# Nanobody recognition of a PrtN family protein

The target is a pyocin activator PrtN family protein from Burkholderiales, possibly a single domain of it. The binder is a nanobody, and both chains are numbered sequentially, without an antibody numbering scheme.

Target: MTDTKNILGEDMLPLNDIAEQVFNITPRIAQRKAATNTLPIPAFRINGTRKGPLYVLRDDLEKWIKDRTERAKSQHRKMQAV

Starting nanobody: QVQLVETGGGLVQAGGSLRLSCAASGRIFKYLYMAWFRQAPGTEREFVALIDYDGSTNYADSVKGRFVISRDNDKNMAYLQMNSLKSEDTAIYYCGALWISSSGGRPLASDILYWGQGTQVTVSS

The site is largely helical. On the target, it combines nonpolar L13, P14, I18, V22, L61 and I65 with polar Q21 and charged D17 and R58. The starting nanobody reaches it with all three CDR loops, and its framework residues Q1 and S25 hydrogen-bond to target Q21.

Every structure and outcome here is a model's prediction, untested by experiment. Each step mutates the current lead, the best design so far, and is compared with it.

## G26R, R27Y, K30T and Y114G

With G26R, R27Y and K30T in CDR1 and Y114G in CDR3, the nanobody is expected to be a much weaker binder. Binder R27 originally packs against target D17 and forms a salt bridge with it, which tyrosine cannot do. The other three residues only graze target D17 or Q21. The variant has no reliable pose, and no single mutation can be blamed.

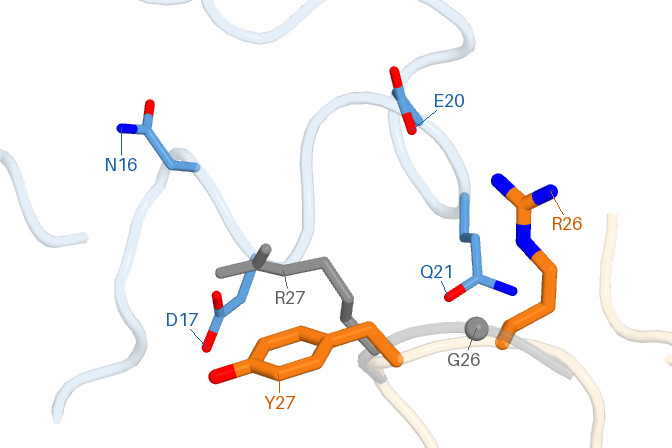
R27Y and G26R are overlaid on the earlier pose near target D17 and Q21, with old side chains gray, new ones orange and target residues blue. Throughout, dashed lines are the polar contacts of just the one model drawn; some don't hold up in repeat predictions, and the text doesn't count them.

## I28R, Y31F, Y53D and D54E

Combining I28R and Y31F in CDR1 with Y53D and D54E in CDR2 is predicted to be severely damaging. The model cannot place the variant with confidence. Arginine brings charge to where binder I28 meets target I18, Q21 and V22, while phenylalanine lacks the hydroxyl with which binder Y31 bonds to target D17. Binder Y53 also gives up the ring that rests on target R58, so several causes are plausible.

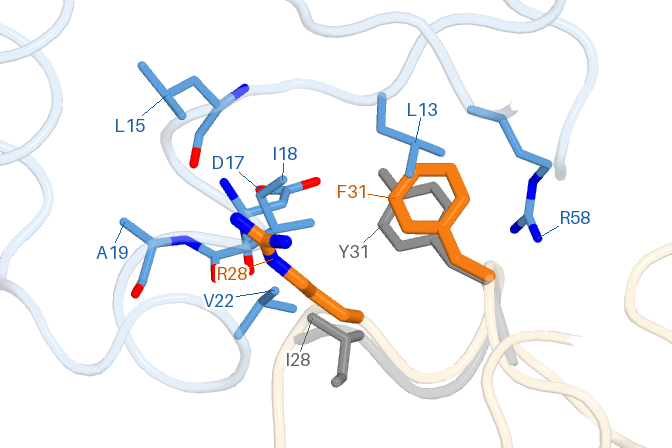
Y31F and I28R are overlaid on the earlier pose beside target L13, D17, I18 and V22.

## W99V

Computed binding goes down sharply with W99V in CDR3. The tryptophan lies against target L13, R58, L61 and I65, and with valine no dependable pose emerges. A small branched side chain probably cannot cover this broad, mostly nonpolar surface.

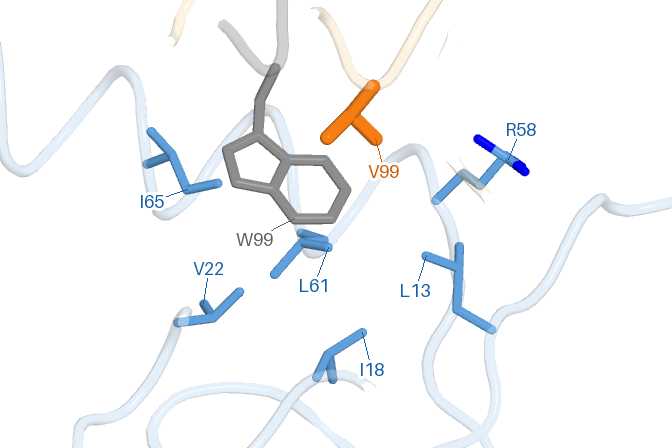
W99V is shown among target L13, R58, L61 and I65.

## I28L

The CDR1 mutation I28L is predicted to bind worse. Isoleucine contacts target I18, Q21 and V22, and its backbone hydrogen-bonds to Q21. Leucine has the same size and similar hydrophobicity but branches farther from the backbone, and it leaves the pose uncertain. Shape therefore seems to matter here.

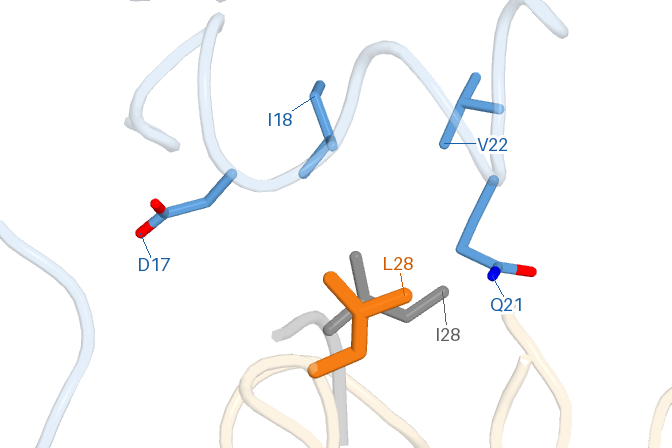
I28L is shown beside target I18, Q21 and V22.

## Y53V

Y53V, in CDR2, is expected to give a weaker binder. Tyrosine rests on target R58, whereas valine contacts target E10, and binder D54 now sits near that same acidic residue. Lost aromatic packing and repulsion between like charges may both contribute.

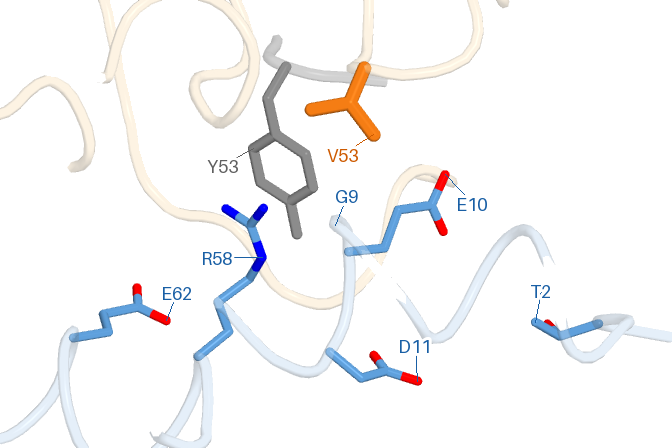
Y53V is shown with target E10, D11 and R58.

## R27L, Y33E, Y53S and Y114H

Together, R27L, Y33E, Y53S and Y114H send computed binding far down. The set removes the charge that pairs with target D17 and the ring that covers target R58, and no trustworthy pose remains. Binder Y33 and Y114 make only marginal contacts, so positions 27 and 53 are the likelier causes.

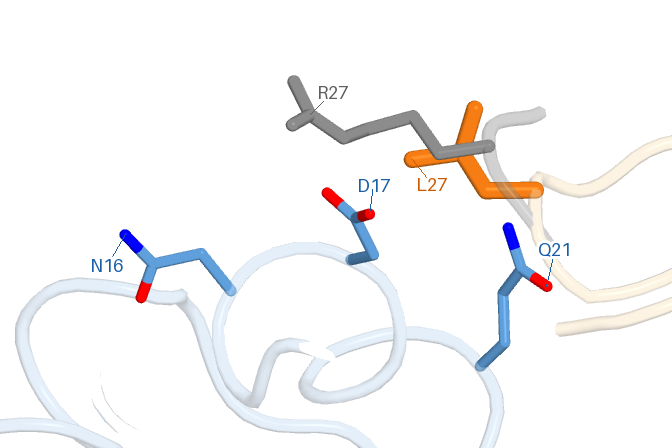
R27L is shown near target N16, D17 and Q21.

## R27K, Y53L and I100K

The trio R27K, Y53L and I100K is predicted to be tolerated, with binding about unchanged. Binder K27 keeps the backbone hydrogen bond to target Q21 but loses the contacts with target D17, and binder L53 trades target R58 for E10. In CDR3, binder K100 gains a salt bridge to target D59, which may offset those losses. The current lead remains the starting design.

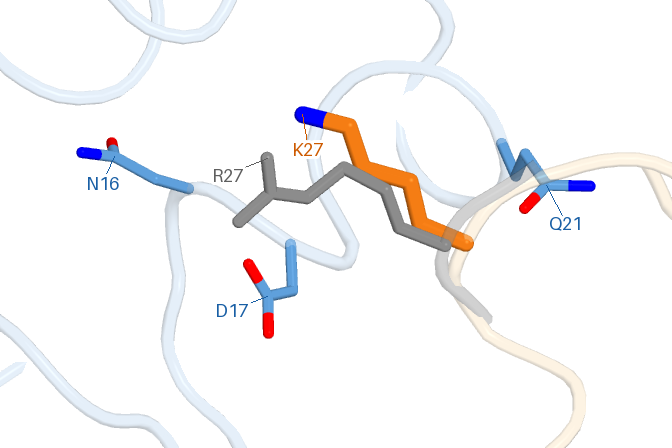
R27K is shown near target N16, D17 and Q21.

## Y53L, I100V and S110K

A variant carrying Y53L, I100V and S110K is predicted to bind worse. Binder L53 again moves from target R58 to E10, with binder D54 close to that like charge. In CDR3, V100 packs against target E62 and L113 against target K66, while K110 finds no lasting partner. The resemblance to Y53V points to CDR2, without proving it responsible.

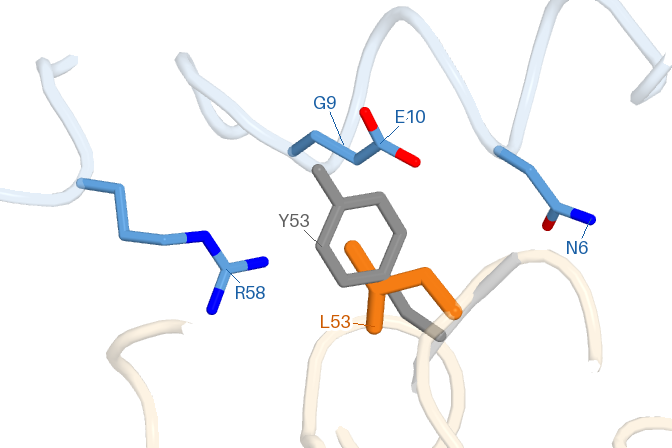
Y53L is shown near target E10 and R58, with the old binder overlaid on the new pose.

## R27E

R27E alone is predicted to be damaging. It replaces the positive partner of target D17 with a negative one, and the model no longer settles on a pose. Repulsion in place of a salt bridge is the likely explanation.

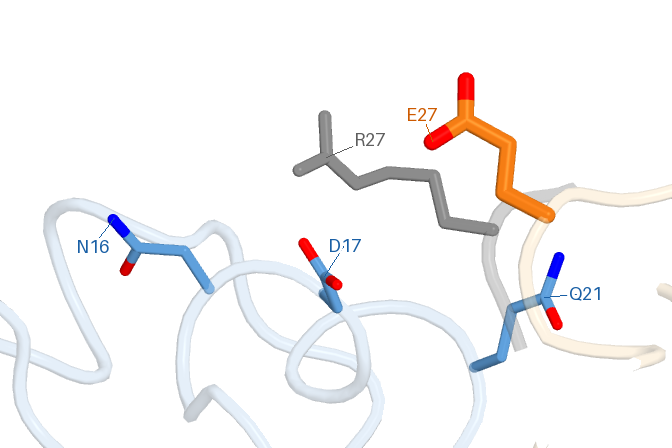
R27E is shown near target N16, D17 and Q21.

## I100T

Computed binding goes up with I100T. Isoleucine only brushes target E62, while threonine packs against it. A smaller side chain with a hydroxyl plausibly suits this charged edge of the site. The variant becomes the current lead.

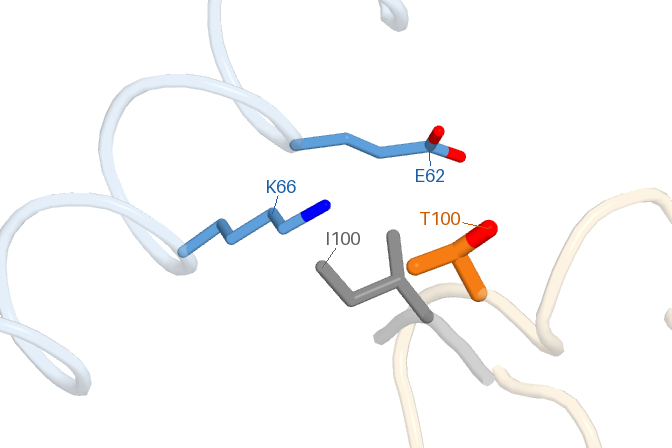
I100T is shown beside target E62 and K66.

## K30R, Y33N and M34I

The CDR1 set K30R, Y33N and M34I is predicted to be advantageous. Binder R30 loses the contact that lysine makes with target M1 in the current lead, N33 skims target R58 as tyrosine did, and position 34 stays out of contact. Binder T100, however, now also reaches target K66. The mutated residues' own contacts do not explain the gain, which may come from loop shape. All three are carried forward.

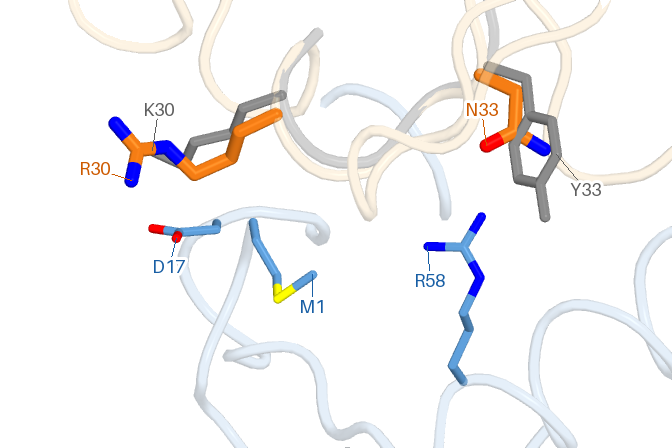
K30R and Y33N are shown with target M1, D17 and R58.

## S101V

With S101V in CDR3, the nanobody is expected to be a far weaker binder. Serine lightly touches target K66, and valine has no stable partner. Nearby, binder T100 leaves target K66 and meets R58, while binder W99 adds target E62. These shifts suggest a repositioned loop but do not account for so large a loss.

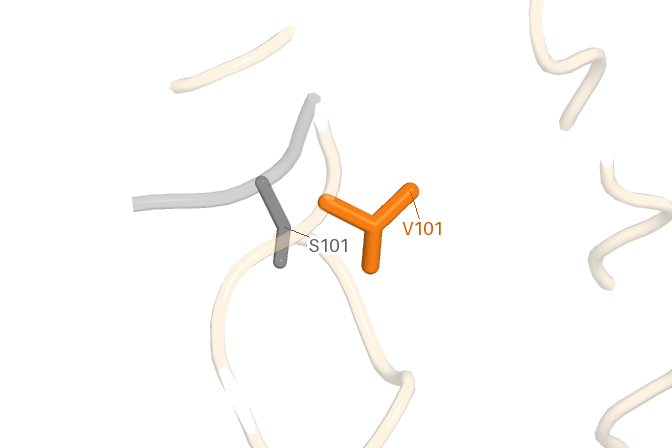
S101V is shown with the old binder overlaid on the new pose and no target residue close enough to draw.

## D54H

D54H in CDR2 leaves computed binding essentially level. Aspartate grazes target M1, and histidine grazes target D3, K5 and D11. Neither makes a firm contact, as expected of a peripheral position. The mutation is not kept.

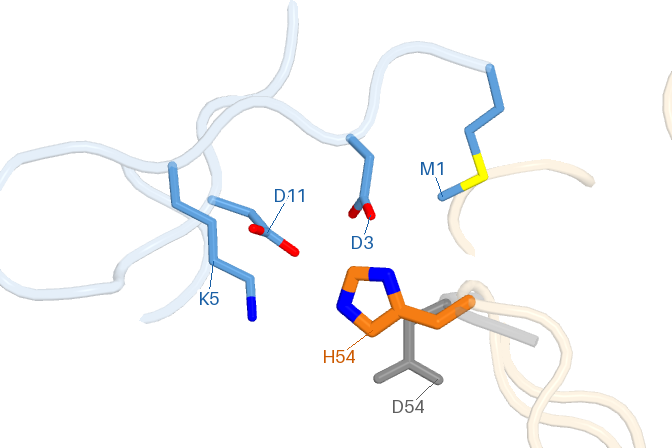
D54H is shown near target M1, D3, K5 and D11.

## N33S, Y53S and T100V

The combination of N33S, Y53S and T100V is predicted to bind much worse. In the current lead, binder Y53 packs against target T2, D11 and R58 and hydrogen-bonds to D11. Serine retains only a faint contact with R58. Binder V100 keeps target E62 but loses K66, S33 is out of contact, and W99 loses a backbone hydrogen bond to target R58. Removing the tyrosine is probably a major part of the cost.

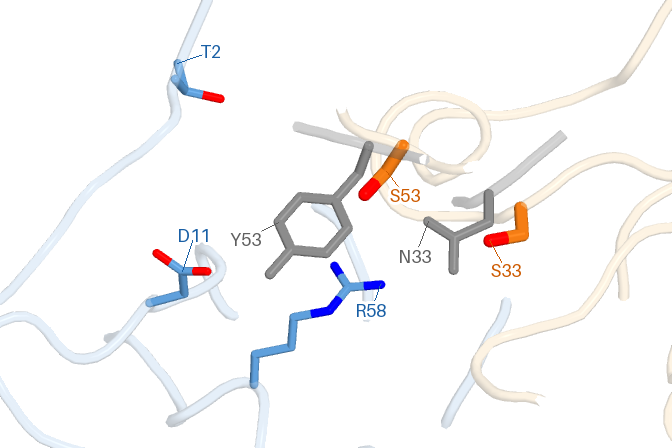
Y53S and N33S are shown with target T2, D11 and R58.

## D54S, S101V, D111E and L113D

D54S in CDR2, with S101V, D111E and L113D in CDR3, is expected to make a stronger binder. Binder S54, V101 and E111 have no persistent target contact, and D113 only skims target I65, as leucine did. Binder T100 exchanges its packing on target E62 and K66 for a hydrogen bond to E62, which may help.

No single mutation earns the credit. Since S101V alone is predicted to be very damaging, its effect appears to depend on the accompanying changes. All four enter the current lead.

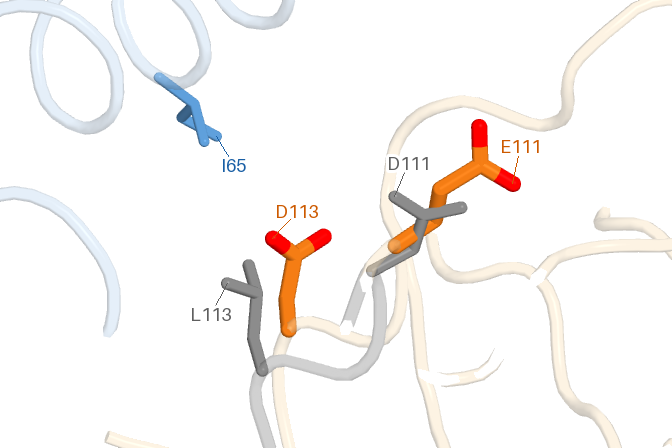
L113D and D111E are shown with target I65.

## Y53R, W99F and T100G

Computed binding goes down steeply with Y53R, W99F and T100G. Binder R53 forms a salt bridge with target E10, but gives up the hydrogen bond to target D11 and lies near the like charge of target R58. Binder F99 still covers target L13, L61 and I65, yet no longer packs against V22 or R58. Binder G100 bonds to target E62 through its backbone. The smaller ring and the charge repulsion may outweigh the new salt bridge.

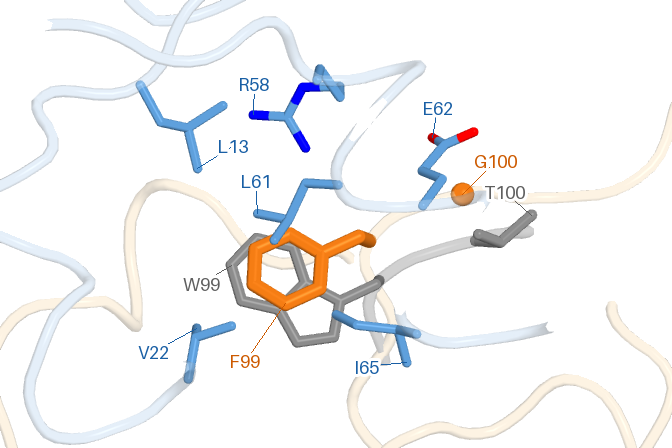
W99F and T100G are shown with target L13, V22, R58, L61, E62 and I65.

## The resulting design

The best design overall carries K30R, Y33N, M34I, D54S, I100T, S101V, D111E and L113D. It is predicted to bind far better than the starting nanobody, with a confidently modelled interface.

Final nanobody: QVQLVETGGGLVQAGGSLRLSCAASGRIFRYLNIAWFRQAPGTEREFVALIDYSGSTNYADSVKGRFVISRDNDKNMAYLQMNSLKSEDTAIYYCGALWTVSSGGRPLASEIDYWGQGTQVTVSS

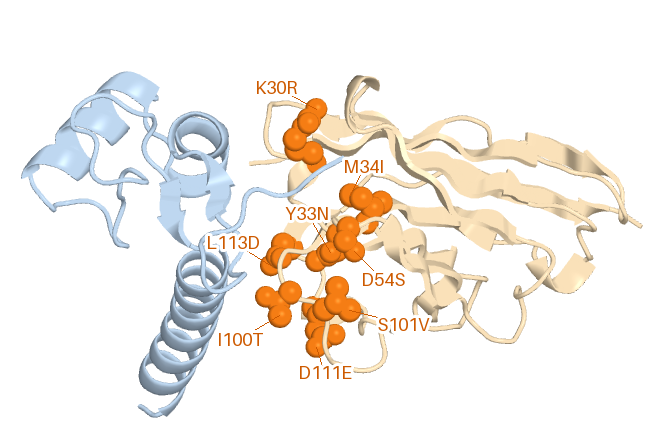
The final complex shows the target in pale blue, the binder in pale orange and the side chains changed from the start as orange spheres.

## What the target wants

The predictions favor a large aromatic at binder position 99, where tryptophan spans target L13, V22, R58, L61 and I65. They also favor isoleucine at 28 against target I18 and Q21, arginine at 27 opposite target D17, and tyrosine at 53 between target D11 and R58. Binder Y31 packs on target L13 and P14 and bonds to D17, though it is never mutated alone. Binder Q1, S25 and the CDR1 backbone hold target Q21, and a small polar threonine at binder position 100 suits target E62.

The changes to avoid are shrinking binder residue 99 or 53, putting an acid at 27, and exchanging I28 even for leucine. The predicted gains come from the margins of this core, where mutations are best judged in combination.